# Side-chain substitutions in a minibinder against a small secreted protein

The target is a small secreted protein from leotiomyceta.

Target sequence: MQYSTILAILATATSSLAAPLASAQPTWTIQDFQRTCATDGTSCNYSYAINTNDGSAATKCTYTVTGTSADPAARKAYQDVSCGNYRIGSTWSGQFGADHGFQTLSVVNGAKIVYPAYTDAQLASGGVVKPDQSYEAQPWP

Starting binder sequence: MSEEDLELVRKAVREKLPDYEIIALLPVDQLADNIFLFAARIRDKREPGKEVLVVATIHDSEVSIQAFFVEFRR

Co-folded model of the target and the binder:
């Protein structure tokens, strides 16, 4: 479980408990992240759930982003997608090279934000990303 | 200045992820007046073919490591 190893590294990051602010931040888990794109680049469907790990039910998110063959949906920035109590945004970056593309999401409720990120390589099959990825939620704004 | 911010992020990554070497670190976005987003490509010192994407934020001058992705490249 690659993200379990990464979560263990994040757990050692919480060893910076000398900064007690980190212990006050909840961890949100993005479950079953999946981006399925049309081969002509005109659309990508997103499916995942947001689990705040506080005992409440995870919030299911599904939405479609459209693009064109010249400006593919997989590389398209978007903002203000509604998902339950959350607002979703995303940017794509090729700053590490076009074959090392990645997208960074903003997932925000009225008080907290996380920045889930996925490489194009992780998403290329259209399969569900496993293991699930978890993030320390930060104050918003 | 962004060089000062990059050094803060680099220091945090080295402290929290000592088994990794930073290959590249770049600003990604400014999400609010007080929130800056960075991405790092880091390499496992023990497995040089294993590269990971890390997302980091500066929020009111505090650095947080937000995410790891193990499969940047194998």
């Amino acid at each position: 479980m690659q993200y379990s190893t990464i979560l263990a590294i994040l757990a050692t990051a919480t060893s910076s408990l000398a900064a007690p602010l980190a212990s006050a931040q909840p961890t949100w888990t993005i479950q079953d992240f999946q981006r399925t794109c049309a081969t002509d680049g005109t659309s990508c469907n997103y499916s995942y759930a947001i689990n705040t790990n506080d005992g409440s039910a995870a919030t299911k998110c599904t939405y479609t982003v459209t693009g064109t063959s010249a400006d593919p949906a997989a590389r398209k920035a978007y903002q203000d997608v509604s998902c339950g109590n959350y607002r979703i945004g995303s940017t794509w970056s090729g700053q590490f090279g076009a074959d090392h593309g990645f997208q960074t999401l903003s997932v925000v409720n009225g008080a907290k934000i996380v920045y889930p990120a996925y490489t194009d390589a992780q998403l290329a099959s259209g399969g569900v990303v496993k293991p699930d990825q978890s993030y320390e939620a930060q104050p918003w704004p | 200045m962004s060089e000062e911010d990059l050094e803060l992020v680099r220091k945090a990554v080295r402290e929290k992820l000592p088994d990794y070497e930073i290959i590249a670190l770049l600003p990604v976005d400014q999400l609010a007046d007080n929130i800056f987003l960075f991405a790092a490509r880091i390499r496992d010192k023990r497995e040089p073919g294993k590269e990971v994407l890390v997302v980091a934020t500066i929020h009111d001058s505090e650095v947080s490591i937000q995410a790891f992705f193990v499969e940047f490249r194998r």

Every structure and effect reported here comes from computational prediction of the interface rather than from measurement.

## Leu53→Val and Phe68→Val

The modeled complex suggests that these two binder substitutions greatly loosen binding relative to the starting design, which remains the baseline. Strand residue Leu53 originally rests against the target's Phe102, while loop residue Phe68 grazes its Gln133. Smaller valines may leave gaps, but the variant has no reliable placement in which to check this.

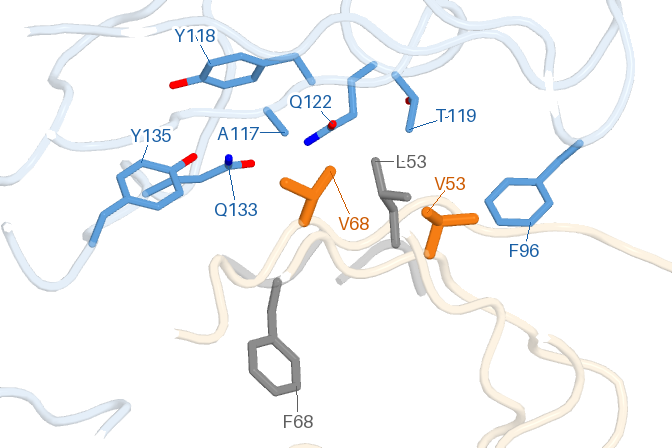
Phe68→Val and Leu53→Val near target residues including Phe96, Gln133 and Tyr135, with old side chains gray, new ones orange and the target's residues blue. Each close-up shows one of several predicted models, with close polar atoms joined by dashes; a bond that most other predictions lack is treated as absent in the text.

## Leu17→Glu, Gln66→Leu, Phe68→Met and Val70→Met

Prediction places this design far below the baseline, and it is dropped. Of these loop residues, only Gln66 makes substantial contact, with the target's Tyr115. Leucine removes its polar amide, but an uncertain binding position leaves the cause unresolved.

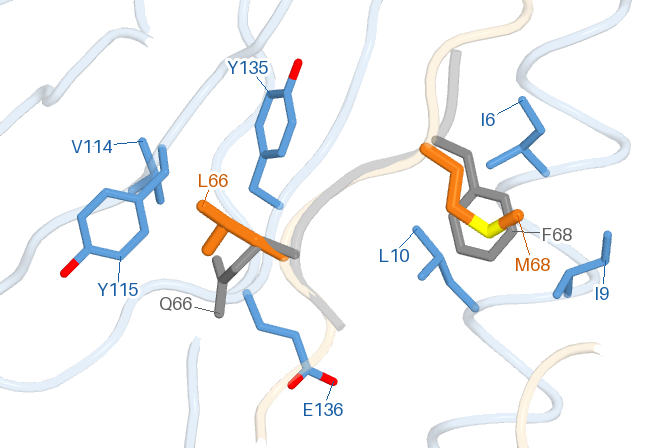
Gln66→Leu and Phe68→Met, laid onto the earlier pose, near the target's Val114, Tyr115, Tyr135 and Glu136.

## Leu17→Met, Ala39→Met, Ser64→Pro and Gln66→His

On this prediction, the set would make binding much weaker, so the baseline stands. The binder's Ala39 lies against the target's Phe96 and Phe102, where methionine may be too large, and proline could disturb the strand at position 64. Both are conjectures without a dependable model of the complex.

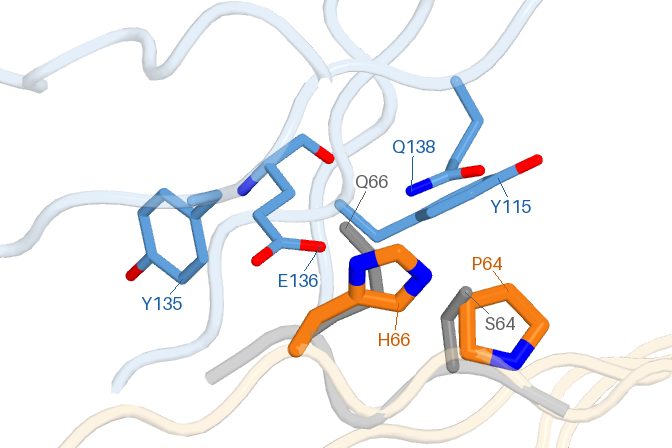
Gln66→His and Ser64→Pro with the target's Tyr115, Tyr135, Glu136 and Gln138.

## Leu26→Phe and Leu37→Met

The model suggests that this pair leaves binding essentially unchanged, and it is not adopted. Both strand positions stay hydrophobic and keep their target partners: Gln95 and Phe96 for residue 26, Thr104 and Tyr115 for residue 37. The binder shifts, trading its Pro27 backbone hydrogen bond to the target's Gln95 for one from Asp29 to the target's Thr91.

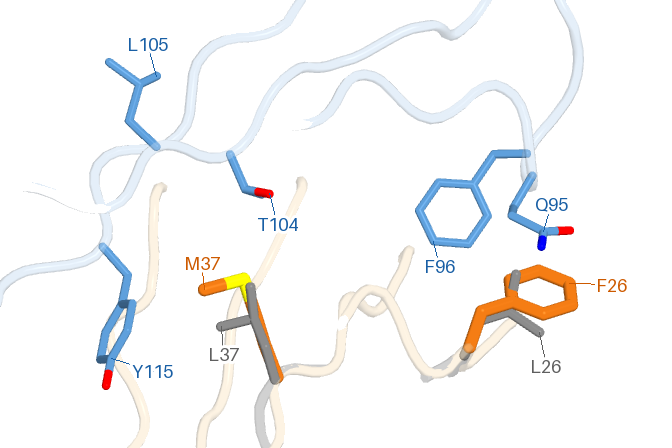
Leu37→Met and Leu26→Phe with the target's Gln95, Phe96, Thr104 and Tyr115.

## Leu17→Trp, Leu31→Tyr, Phe69→Met and Phe72→Leu

This design is computed to be about level with the baseline, which is retained. The binder's Tyr31 adds the target's Ser106 to an existing Tyr115 contact, and Met69 settles along the target's Ala117, Tyr118, Thr119, Gln122 and Gln133. Leu72, however, gives up the phenylalanine's contacts with the target's Phe96, His100 and Thr119, and position 17 stays off the interface. Gains and losses may cancel.

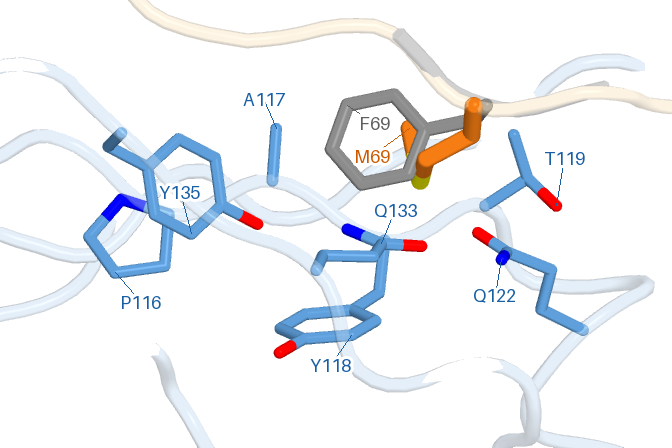
Phe69→Met with the target's Ala117, Tyr118, Thr119, Gln122 and Gln133.

## Glu71→Gln

As predicted, this substitution would weaken binding, and it is discarded. The binder's Glu71, in a loop, only brushes the target's Thr119, and the variant cannot be placed with confidence. The negative charge may matter, but the contacts do not explain why.

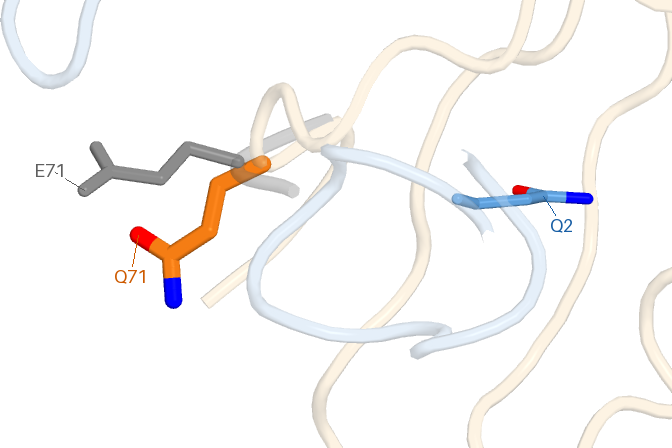
Glu71→Gln with the target's Gln2.

## Asn34→Met, His59→Phe, Phe69→Leu and Glu71→Lys

Modeling indicates looser binding for this set, leaving the baseline in place. The binder's His59 sits against the target's Pro139, whereas the other three residues are peripheral. The charge at position 71 is now reversed, consistent with a preference for glutamate, though the accompanying substitutions and an unsettled pose prevent attribution.

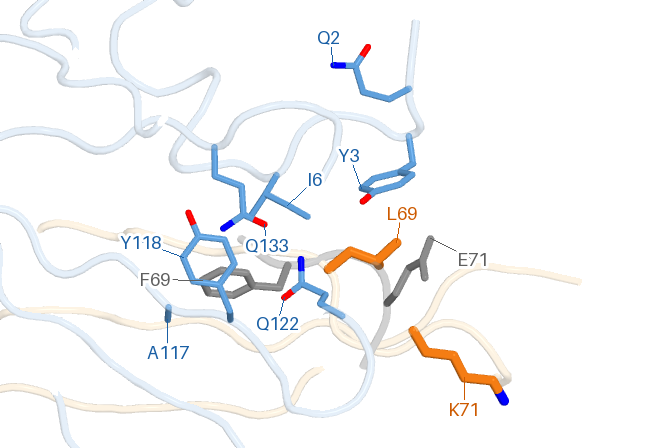
Phe69→Leu and Glu71→Lys near the target's Ala117, Tyr118, Gln122 and Gln133.

## Val55→Asn

The prediction puts this design far below the baseline, and it goes no further. The binder's Val55 lightly meets the target's Thr104, Tyr115 and Ala117, and no trustworthy pose emerges with asparagine. A polar amide is probably costly to bury here, and asparagine also suits a strand less well than valine.

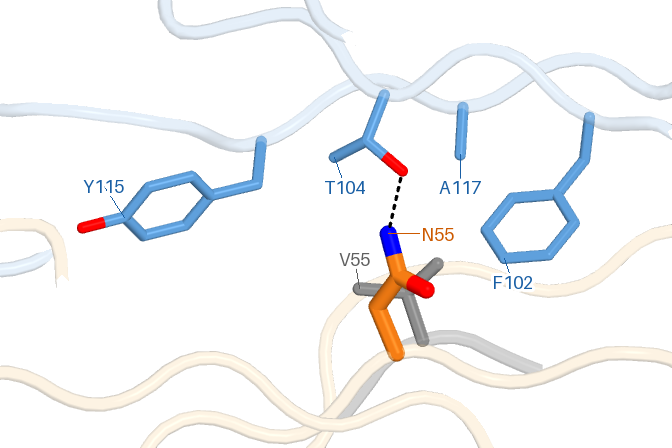
Val55→Asn with the target's Phe102, Thr104, Tyr115 and Ala117.

## Ala40→Phe

This substitution is expected to make binding much weaker and is set aside. The binder's Ala40 has only marginal contact with the target's Phe96, and the variant's position is uncertain. Since strand side chains alternate direction and residues 39 and 41 face the target, the new ring may crowd the binder's own core.

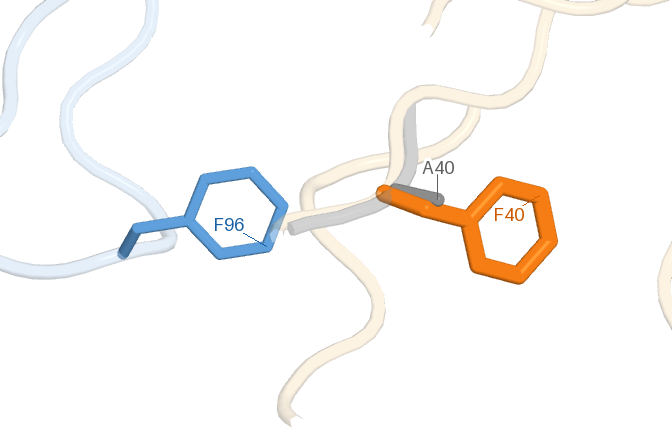
Ala40→Phe, laid onto the earlier pose, with the target's Phe96.

## Ile35→Tyr

The modeled complex suggests that this substitution tightens binding, and the design becomes the baseline. Tyrosine keeps this strand position's contact with the target's Trp140 and adds a hydrogen bond to its Tyr115. The binder's Leu31 also gains contact with the target's Trp140, and Arg41 with its His100. A ring tipped with a hydroxyl plausibly suits an aromatic patch that also offers a polar partner.

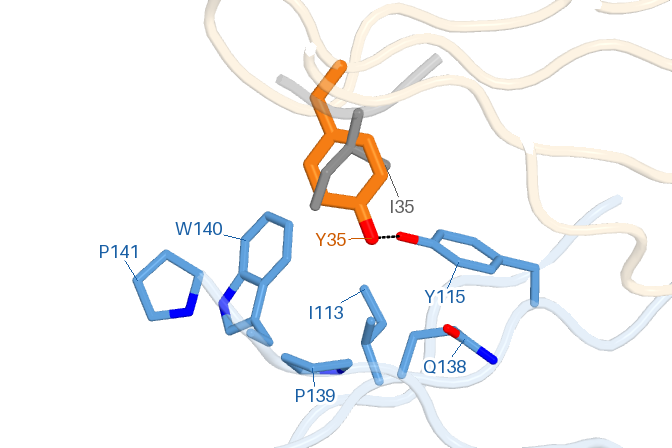
Ile35→Tyr with the target's Tyr115, Pro139, Trp140 and Pro141.

## Leu26→Ile and Phe68→Pro

Prediction places this pair far above the baseline, and both are carried forward. The binder's Ile26 retains the target's Gln95 and Phe96 and also reaches Phe102. Pro68 keeps the target's Tyr135, which Phe68 contacts in the baseline, and adds Gln133. The binder's Gln66 moves its hydrogen bond from the backbone of the target's Glu136 to that of Tyr115. Isoleucine's branching may fit the aromatic surface better, and proline may stiffen the loop, but their contributions cannot be separated.

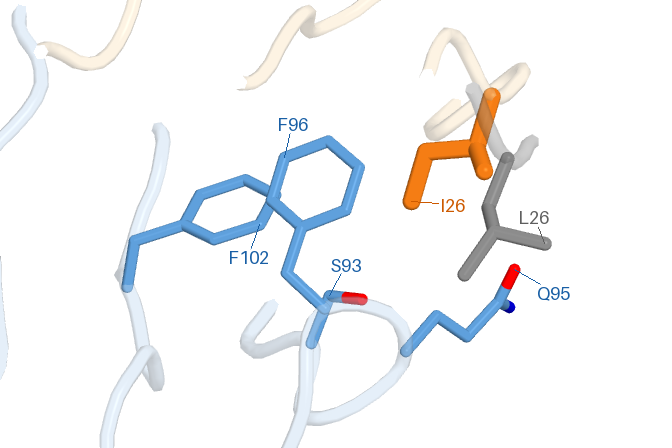
Leu26→Ile with the target's Ser93, Gln95, Phe96 and Phe102.

## Lys11→Val, Leu25→Lys, Leu31→Ile and Glu51→Met

On this prediction, the set would greatly weaken binding, and it is rejected. The binder's Leu31 lies against the target's Tyr115 and Trp140, and Glu51 hydrogen-bonds to its His100; positions 11 and 25 make little or no contact. Methionine cannot keep that bond, but no convincing complex forms to show which substitution matters.

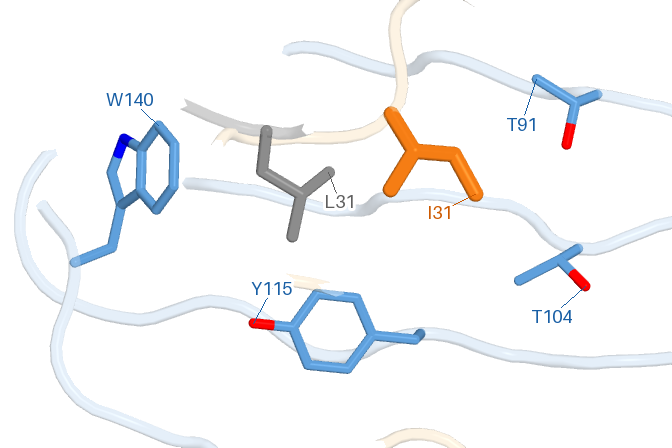
Leu31→Ile, laid onto the earlier pose, with the target's Thr91, Thr104, Tyr115 and Trp140.

## Glu51→Leu and Pro68→Ile

The model suggests that this pair loosens binding greatly, so neither is kept. The binder adopts a different pose: residue 51 exchanges its hydrogen bond to the target's His100 for contact with Trp140, and residue 68 leaves the target's Gln133 and Tyr135. Losing the polar bond, the rigid proline or both may destabilize the earlier arrangement.

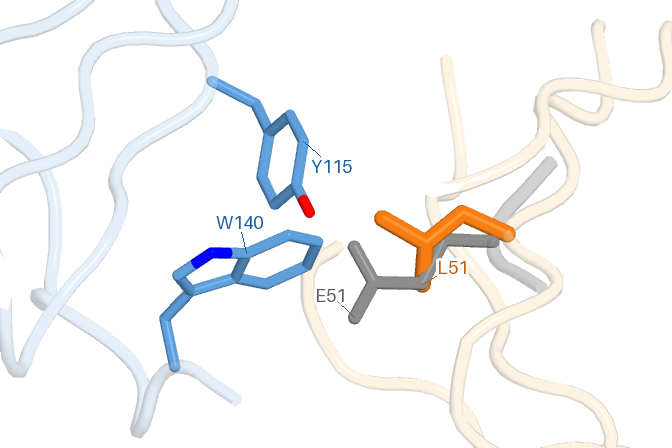
Glu51→Leu with the target's Tyr115 and Trp140, the old binder laid onto the new pose.

## Lys16→Arg

This design is predicted to be roughly level with the baseline, which stays. Neither side chain at this helical position has lasting contact with the target, and the positive charge is conserved, which probably accounts for the result.

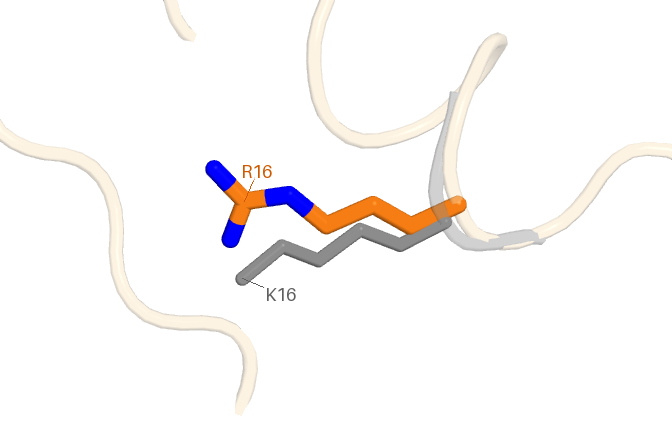
Lys16→Arg, with no target residue close enough to be drawn.

## Ala32→Arg

By this prediction, arginine would make binding weaker, and alanine is retained. The longer side chain reaches from its strand to the target's Trp140 and Pro141, hydrogen-bonding to the latter's backbone. Meanwhile the binder's Gln66 loses its bond to the target's Tyr115 backbone and its contact with Tyr135. The local gain apparently fails to repay that loss.

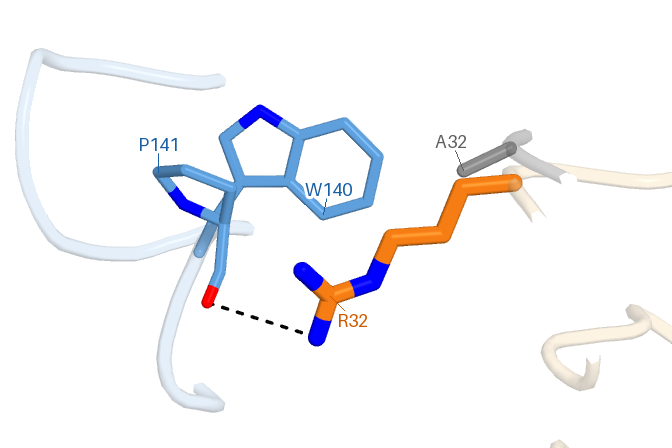
Ala32→Arg with the target's Trp140 and Pro141.

## Lys11→His, Arg41→His, Thr57→Val and Arg73→Glu

The modeled complex suggests that this set tightens binding, making it the new baseline. The binder's His41 stays against the target's Phe96 and His100, without arginine's hydrogen bond to the Phe96 backbone. Val57 presents a wholly nonpolar surface to the target's Tyr115, Glu73 meets its Ala121, and helical position 11 remains out of contact.

Elsewhere, the binder's Leu31, Ala32 and Tyr35 gain the target's Ser106, Trp140 and a Pro139 backbone hydrogen bond, respectively. Binder Glu51 loses its bond to the target's His100, while Leu53 and Phe72 lose its Thr119 and Phe96, respectively. Closer seating around Tyr115 and Trp140 may outweigh these losses, but no single substitution can be credited.

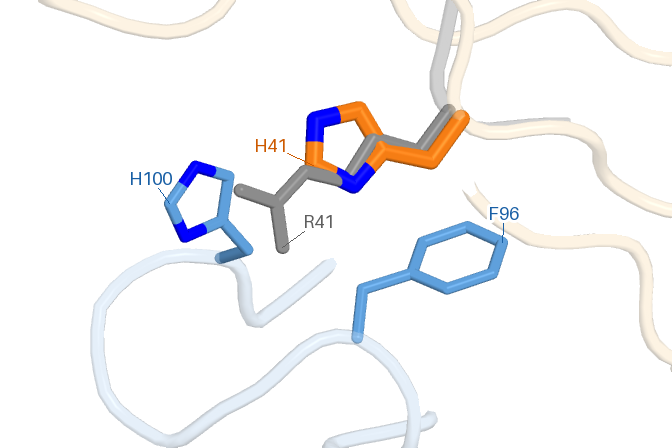
Arg41→His with the target's Phe96 and His100.

## Asp29→Lys and Val70→Ile

Prediction places this pair far below the baseline, and it is not kept. Loop residue 70 still contacts the target's Ala117, and strand residue 29 skims its Thr91 and now Ser106, which the binder's Leu31 loses. Charge reversal or added bulk could be responsible, but these small contact changes do not explain so large a drop.

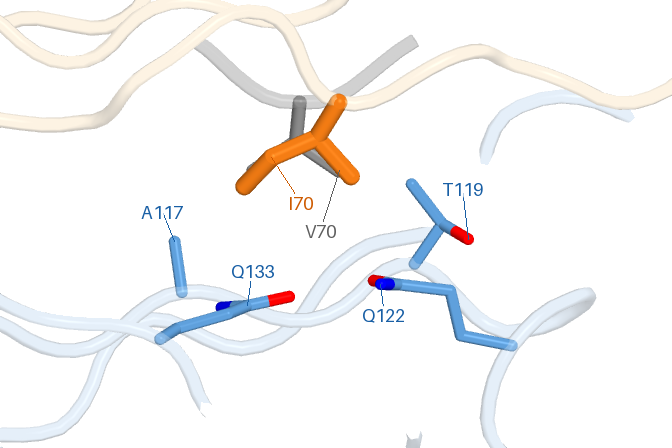
Val70→Ile with the target's Ala117, Thr119, Gln122 and Gln133.

## The resulting design

The best design carries Lys11→His, Leu26→Ile, Ile35→Tyr, Arg41→His, Thr57→Val, Phe68→Pro and Arg73→Glu. It is predicted to bind far better than the start, with a confidently modeled interface.

Final binder sequence: MSEEDLELVRHAVREKLPDYEIIALIPVDQLADNYFLFAAHIRDKREPGKEVLVVAVIHDSEVSIQAPFVEFER

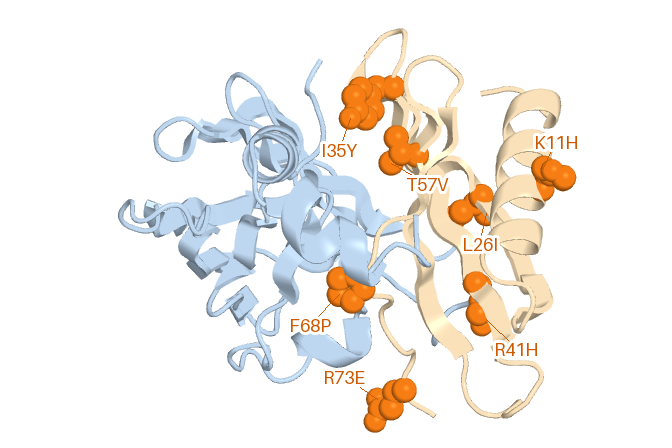
The whole final complex, with the target pale blue, the binder pale orange and side chains that differ from the start as orange spheres.

## What the target wants from a binder

The predictions favor a largely hydrophobic sheet covering two aromatic patches. The target's Phe96 and Phe102 take small or aliphatic side chains at binder positions 24, 26, 28, 39 and 53, with His41 alongside. The patch around its Tyr115 and Trp140 takes the binder's Leu31, Ala32, Leu37 and Val57, and above all Tyr35, the only individually demonstrated predicted gain.

At the edges, the favored design has His59 and Gln66 hydrogen-bonding to the target's backbone, Pro68 against its Tyr135, Val70 against its Ala117 and Phe72 against its His100 and Thr119.

The predictions argue against asparagine at binder position 55, phenylalanine at 40, glutamine in place of Glu71, and arginine at 32, whose new contacts come with the loss of others. Asp29→Lys with Val70→Ile, and Glu51→Leu with Pro68→Ile, are also disfavored, although that evidence applies only to the pairs.